The surface covered by this nanobody was a patch of strands and adjoining loops, where charged side chains lay among aromatic and aliphatic ones. It belonged to an outer membrane insertion signal domain protein from Persicobacter.

Target sequence: MVLGLMVFFPKTEGKAQNFNLVGHFGATMLNRPAKFLFDVEGQFGVTRTVMLTSGYQHWDNKNHATFGMRIYPVDGFYLRARGLFWNSADVSLGAGFTKYFDQNWLMEFSGDYYINAKRMGLQVGIGYRF

Starting nanobody: DVQLVESGGGLVQAGGSLRVSCAASGRTSGVTAMGWFRQAPGKEREFVAAITLSDDVTYYADSVKGRFTISRDSAKNTVYLQMNSLKPEDTAVYYCAAIRNSLVGPPIDEDDYDYWGQGTQVTVSS

The two are predicted to dock like this:
């Protein structure tokens, strides 16, 4: 798990119709001054309501590889959990909203709580569905 | 528990136009999207167009963009597909379909559709 999880996912997905690449910007906050947050996430649909995710996140001046899962209990709204590794280890729990504008372009809005860091992250994103 | 009835198919010359309709009845309150798929003889069924019912966002296959328009009449639970500039390769059985419940992505995958109509034949002569 040292490498980005995208390296371990590509092979047998074939023509997966629910693969998104999403970039997010935002800030961490709570308990310490706000700091810039940047996130790039690959999102892989495994069922009609569940996605697996992997990517990279920078927050609190540290770099993290991310791996996680999200579930959409209603259209657009999701809940997620992610593990973060590399410069520090953490688990984040969060929620957000995904809005498609057509079959390719999407926006996201997310909030996360980082359990070990005791920080909150808020972010917005733009993504592309392949 | 959702019934979909297509109408409006037929024979048309290349370059012509045709409008197909799909009326939904039954327990329609949980339907989140409606769409059109088509199947030509000897080919797999393929996505054509769809619309999400909450916000009227539309989706089109690349092969029909700019020529086909999907729309709906919420008062009648009816979805329309206006097909312009028809080509012989558009010849197929056109199926209306509907999705009930939540979906992670756009409504373009036939495996996500829960209810299907009987289909209507569209034939484009050269």
């Amino acid at each position: 798990m040292v490498l980005g999880l995208m390296v371990f996912f590509p092979k047998t997905e074939g023509k997966a119709q629910n693969f998104n690449l999403v970039g997010h910007f935002g800030a961490t906050m709570l308990n310490r001054p706000a700091k810039f947050l940047f996130d790039v996430e690959g999102q892989f649909g495994v069922t009609r309501t569940v996605m697996l995710t992997s990517g990279y996140q920078h927050w609190d001046n540290k770099n993290h590889a991310t791996f996680g899962m999200r579930i959409y209990p209603v259209d657009g709204f999701y809940l997620r959990a992610r593990g973060l590794f590399w410069n520090s280890a953490d688990v984040s729990l969060g929620a957000g909203f995904t809005k498609y504008f057509d079959q390719n372009w999407l926006m996201e809005f997310s909030g996360d709580y980082y359990i070990n860091a005791k920080r909150m992250g808020l972010q917005v994103g733009i993504g592309y569905r392949f | 528990d959702v019934q979909l009835v297509e109408s409006g198919g037929g024979l048309v010359q290349a370059g012509g136009s045709l409008r197909v309709s799909c009326a939904a009845s039954g327990r329609t309150s949980g339907v989140t999207a409606m769409g059109w798929f088509r199947q030509a003889p000897g080919k797999e069924r393929e996505f054509v167009a769809a619309i999400t019912l909450s916000d009227d966002v539309t989706y089109y296959a690349d092969s029909v963009k700019g020529r086909f328009t999907i729309s709906r009449d919420s008062a009648k639970n009816t979805v329309y597909l206006q097909m312009n500039s028809l080509k012989p390769e558009d010849t197929a059985v056109y199926y209306c379909a509907a999705i009930r419940n939540s979906l992670v992505g756009p409504p373009i995958d036939e495996d996500d559709y829960d209810y299907w109509g009987q289909g209507t034949q569209v034939t484009v002569s050269s």

All structures and outcomes were computed, by comparing predicted interfaces, and none was measured. Numbering runs sequentially along each chain rather than by an antibody scheme, and every substitution was in the binder.

At the start, the binder's CDR3 loop made most of the contacts, with V104 nestled against target R48, T49, V50, M51 and Y72. CDR2 reached target K99 and D102, and CDR1 met target D75.

## Design 1: Y59N + D112Y

The predicted verdict on Y59N + D112Y was greatly reduced binding. Y59 in CDR2 had rested on target D102, and the backbone of D112 in CDR3 had hydrogen-bonded to target R48. The variant could not be placed reliably, so the lost ring, lost charge and added bulk all remained suspects. Neither substitution was kept.

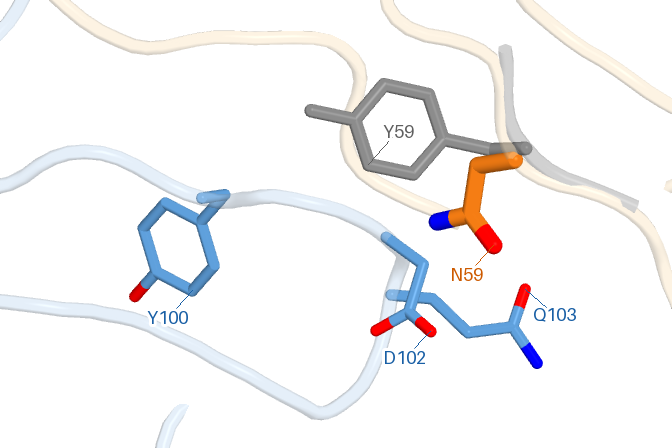
Y59N, laid onto the earlier pose near target Y100, D102 and Q103, with the old side chain gray, the new one orange and target residues blue. These views use one predicted model apiece and draw its polar contacts as dashes; some don't hold up in repeat predictions, and the text doesn't count them.

## Design 2: Y59V + I108K

According to the prediction, Y59V + I108K bound far worse than the starting design. I108 in CDR3 had leaned against target Q103 and R129. No trustworthy pose emerged, but lysine may have been repelled by that arginine, or valine may have fallen short of target D102.

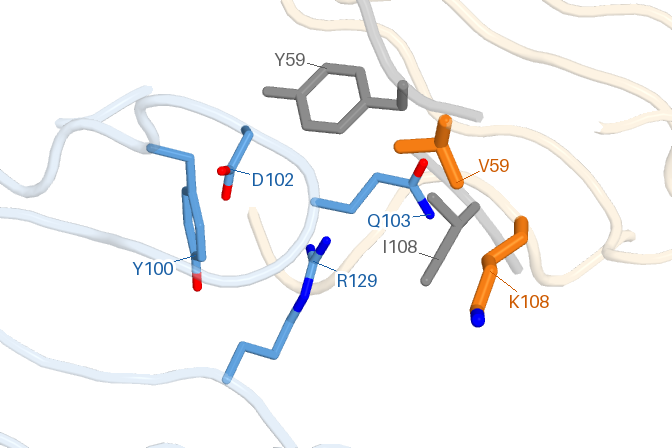
Y59V + I108K beside target Y100, D102, Q103 and R129.

## Design 3: N101L + P106V

The N101L + P106V variant was expected to lose much of its affinity. In CDR3, N101 had only grazed target R48 and D75, whereas P106 had sat against target Y100, Q103 and R129. Removing proline may have loosened the loop, though there was no dependable pose to inspect.

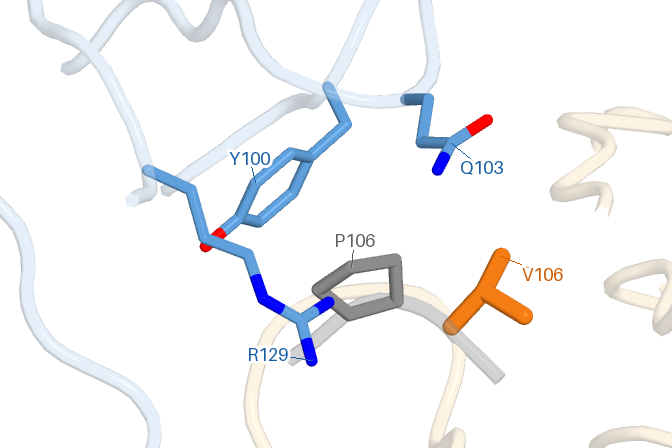
P106V beside target Y100, Q103 and R129.

## Design 4: D114G

For D114G, the computed verdict was much weaker binding, with no credible placement. D114 in CDR3 had formed a salt bridge with target R48. This lone substitution suggested that the charge pair mattered, although glycine's flexibility could also have unsettled the loop.

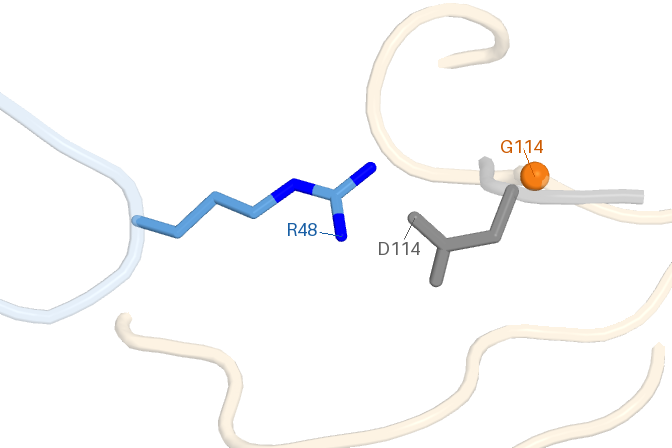
D114G beside target R48.

## Design 5: V57M + R100A

As modelled, V57M + R100A bound worse than the starting design. In CDR2, methionine skimmed target K99, Y100 and F101 just as valine had. In CDR3, A100 lost the backbone hydrogen bond that R100 had made to target R48. Alanine has the same backbone atoms, so the arginine side chain may have helped position them.

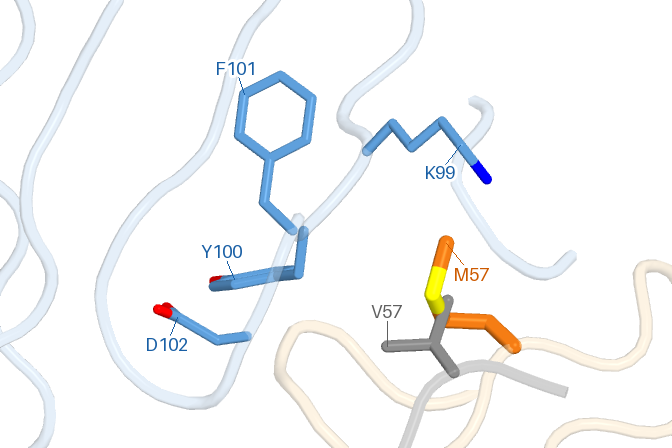
V57M near target K99, Y100, F101 and D102.

## Design 6: I108V + D114N

I108V + D114N was predicted to lose affinity heavily, and its pose was uncertain. Valine shortened the side chain that had met target Q103 and R129, while asparagine removed the charge paired with target R48. This echoed D114G without isolating the cause. The starting nanobody remained the best design so far.

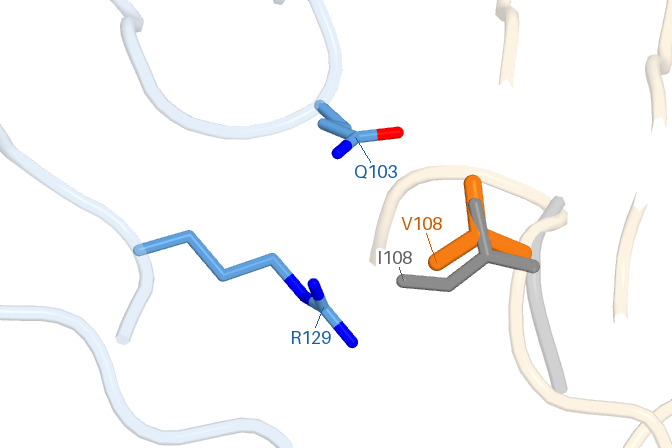
I108V beside target Q103 and R129.

## Design 7: N101P + P106R

The verdict on N101P + P106R was improved predicted binding. Where N101 had made little contact, P101 formed a main-chain hydrogen bond with the backbone of target D75. R106 gave up proline's packing against target Y100 and Q103 but hydrogen-bonded to the backbones of target Q103, R129 and F130. Arginine's long reach and many donors plausibly offset the nearby positive charge of target R129.

The pose also shifted. Binder S54 bonded to target D75, and binder V57 settled on target Y100 and D102. Binder D55 lost its salt bridge to target K99, binder Y59 left target D102, and binder L103 lost its backbone bond to target D75. Both substitutions were carried forward, with the credit undivided.

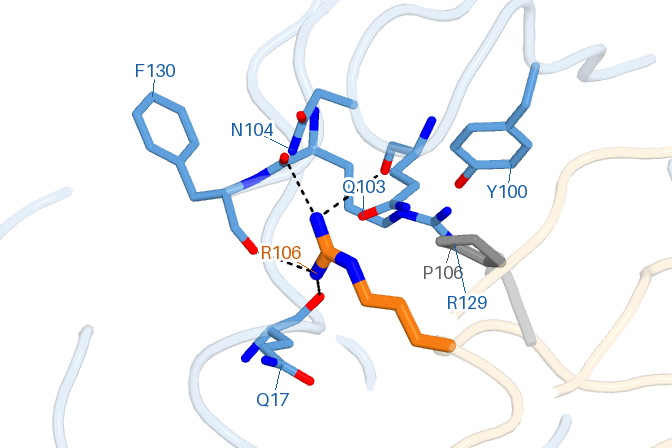
P106R among target Y100, Q103, N104, R129 and F130.

## Design 8: P101E

According to the prediction, P101E bound better than the best design so far. Glutamate gave up the backbone bond to target D75 and merely brushed target R48. However, binder D55 regained its salt bridge with target K99 and bonded to the backbone of target Y100. The benefit may therefore have been indirect, through a loop freed from proline's constraint. E101 was kept alongside R106.

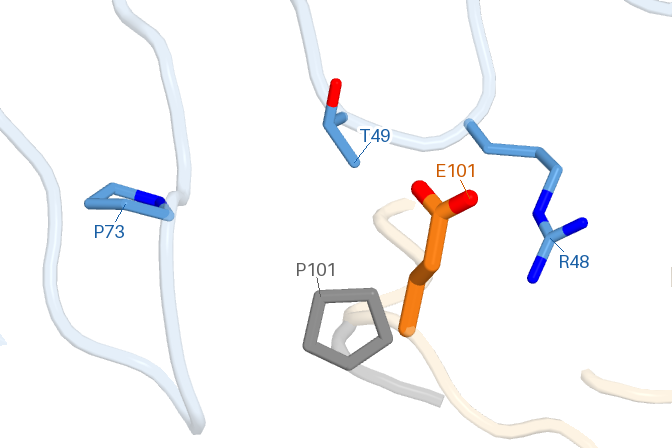
P101E near target R48, T49 and P73.

## Design 9: S102A

The S102A variant was expected to lose affinity. S102 in CDR3 had lain against target Y72 and V74 and hydrogen-bonded to the backbone of that tyrosine. Alanine kept the packing and extended it to target D75, but lost the bond. The hydroxyl apparently mattered more than the extra contact, and serine stayed.

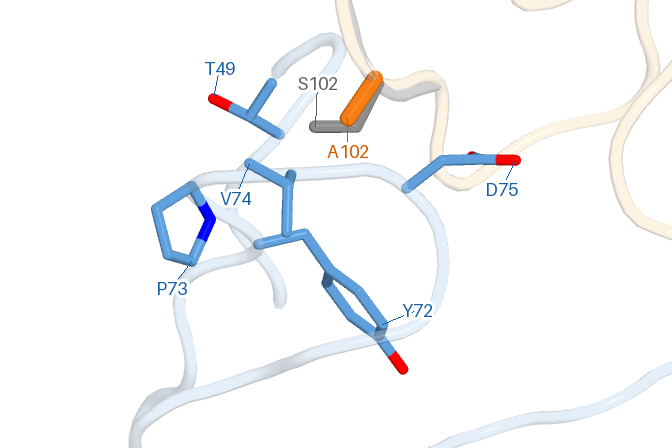
S102A beside target Y72, P73, V74 and D75.

## Design 10: Y59W + S102F

The modelled verdict on Y59W + S102F was sharply reduced binding, without a reliable pose. Binder Y59 had by then come to rest on target Q103 and hydrogen-bond to target R129. Each substitution removed a hydroxyl and added bulk, so either could have broken a bond or crowded the interface. Both were dropped.

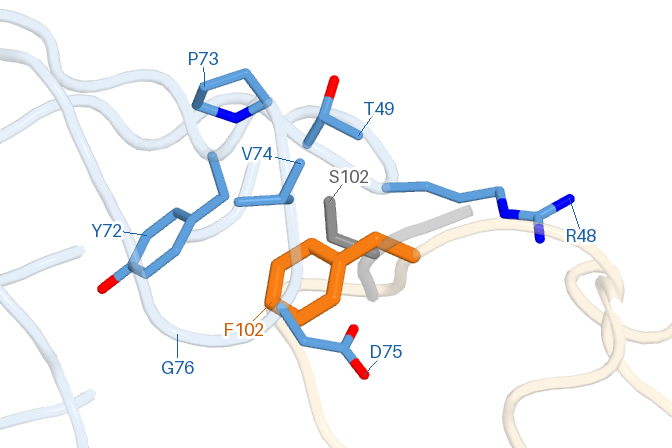
S102F near target R48, Y72, V74 and D75.

## Design 11: D111E

In the prediction, D111E bound about as well as the best design so far. Neither acid at this CDR3 position made lasting contact with the target, which probably explained why a longer side chain of the same charge changed little. D111 was retained.

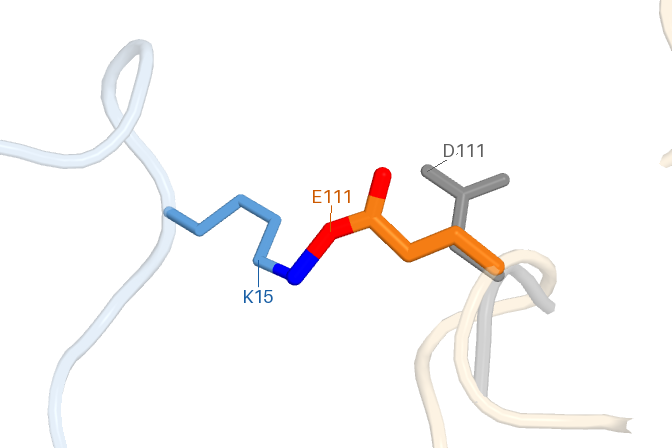
D111E with target K15.

## Design 12: E101V

E101V was predicted to lose a great deal of affinity. A glancing contact with target R48 became one with target P73, and binder D55 lost its links to target K99 and Y100. As with P101E, the position seemed to act at a distance, perhaps because branched valine altered the loop's shape. Valine was discarded.

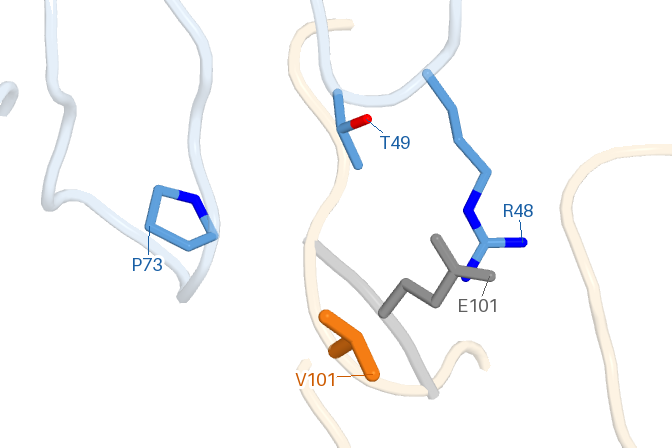
E101V near target R48, T49 and P73.

## Design 13: E101G + G105Y

For E101G + G105Y, the computed verdict was stronger binding. G105 in CDR3 had scarcely reached target N18 and R129. Tyrosine spread across target K15, N18, G45, T47 and R48 and hydrogen-bonded to the backbone of that threonine. G101, like glutamate, only grazed target R48, while binder S102 gained contact with target D75.

The ring's coverage of unused surface was the likeliest explanation, but glycine at 101 may have helped the loop accommodate it. Both substitutions joined R106 in the best design so far.

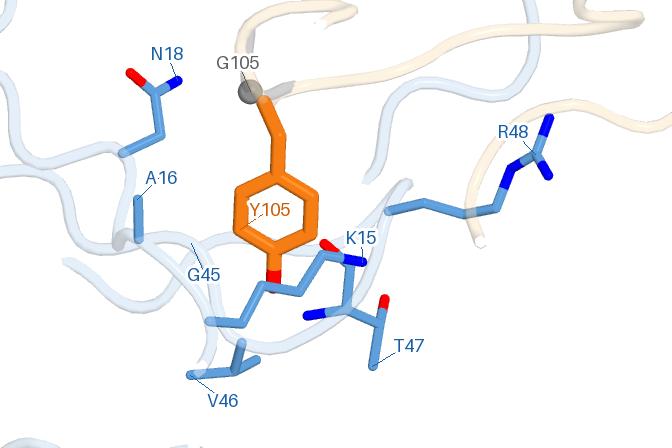
G105Y among target K15, N18, G45, T47 and R48.

## Design 14: V57E

As modelled, V57E bound worse than the best design so far. Valine had rested against target Y100, D102 and Q103. Glutamate lost the tyrosine contact, and binder S54 lost its bond to target D75. New hydrogen bonds from binder E57 and T58 to target Q103 evidently did not compensate, perhaps because a carboxylate sat poorly beside target D102. Valine stayed.

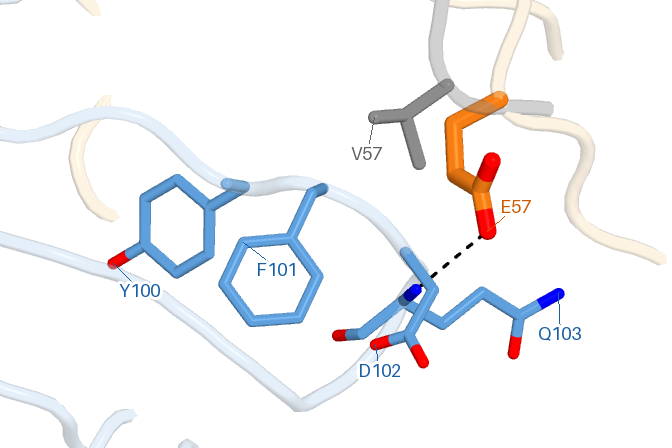
V57E beside target Y100, F101, D102 and Q103.

## Design 15: V57F + I99D

The V57F + I99D variant was expected to suffer a large loss of affinity and had no convincing pose. Phenylalanine may have been too big for valine's place. I99 in CDR3 had hardly met target R48, so contacts said little about its role, though a charge there might have disturbed the loop. Neither was kept.

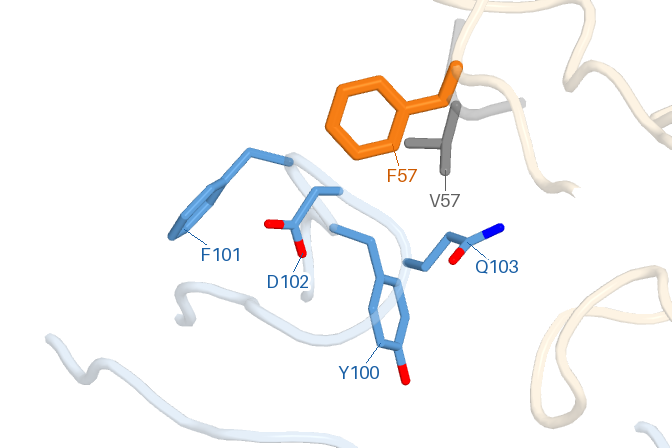
V57F beside target Y100, F101, D102 and Q103.

## Design 16: T32S + L103R

The predicted verdict on T32S + L103R was reduced binding. Serine in CDR1 preserved threonine's contact with target D75. Arginine in CDR3 lay against target R48 as leucine had, but brought like charges together. Binder S102 lost contact with target D75, as did binder V104 with target Y72. Repulsion without compensating hydrogen bonds was a plausible cause, though T32S could not be cleared. Both were dropped.

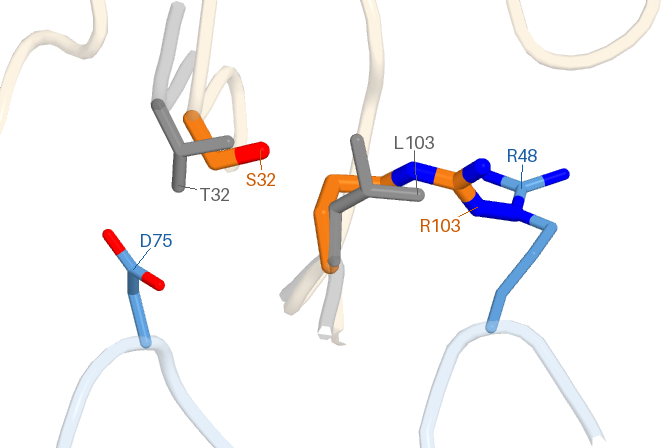
T32S + L103R beside target R48 and D75.

## The resulting nanobody

The best design overall was design 13, carrying N101G + G105Y + P106R, and it was predicted to bind far better than the start, in a confidently modelled pose.

Final sequence: DVQLVESGGGLVQAGGSLRVSCAASGRTSGVTAMGWFRQAPGKEREFVAAITLSDDVTYYADSVKGRFTISRDSAKNTVYLQMNSLKPEDTAVYYCAAIRGSLVYRPIDEDDYDYWGQGTQVTVSS

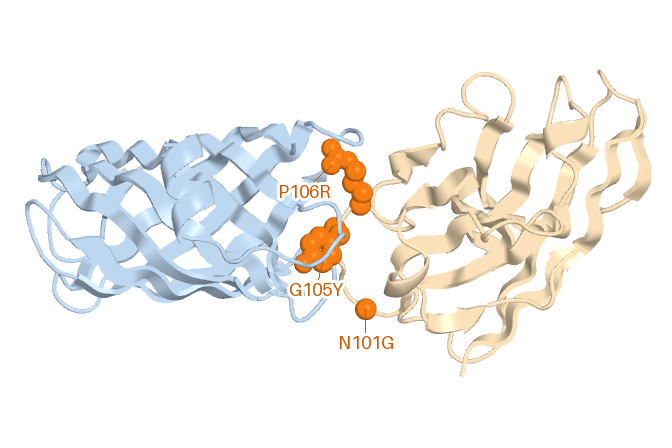
The whole final complex, with the target pale blue, the binder pale orange and side chains that differ from the start as orange spheres.

The predictions favored a CDR3 gathered around target R48, with an acid at binder 114, nonpolar side chains at 103 and 104, and backbone hydrogen bonds from 100, 104 and 112. They also favored binder side chains that bonded to the target's backbone: serine at 102, tyrosine at 105 and arginine at 106, although the latter two each arrived with a change at 101. In CDR2, the preferred designs kept a compact valine at 57 and tyrosine at 59.

Binder position 101 mattered despite its slight contact, with glutamate favored, glycine acceptable alongside Y105, and valine best avoided. The predictions also argued against removing the acid at 114 or the hydroxyl at 102, and against an acid at 57. Paired substitutions warned, less certainly, against large aromatic rings at 57 or 102 and positive charge at 103 or 108, next to the target's arginines.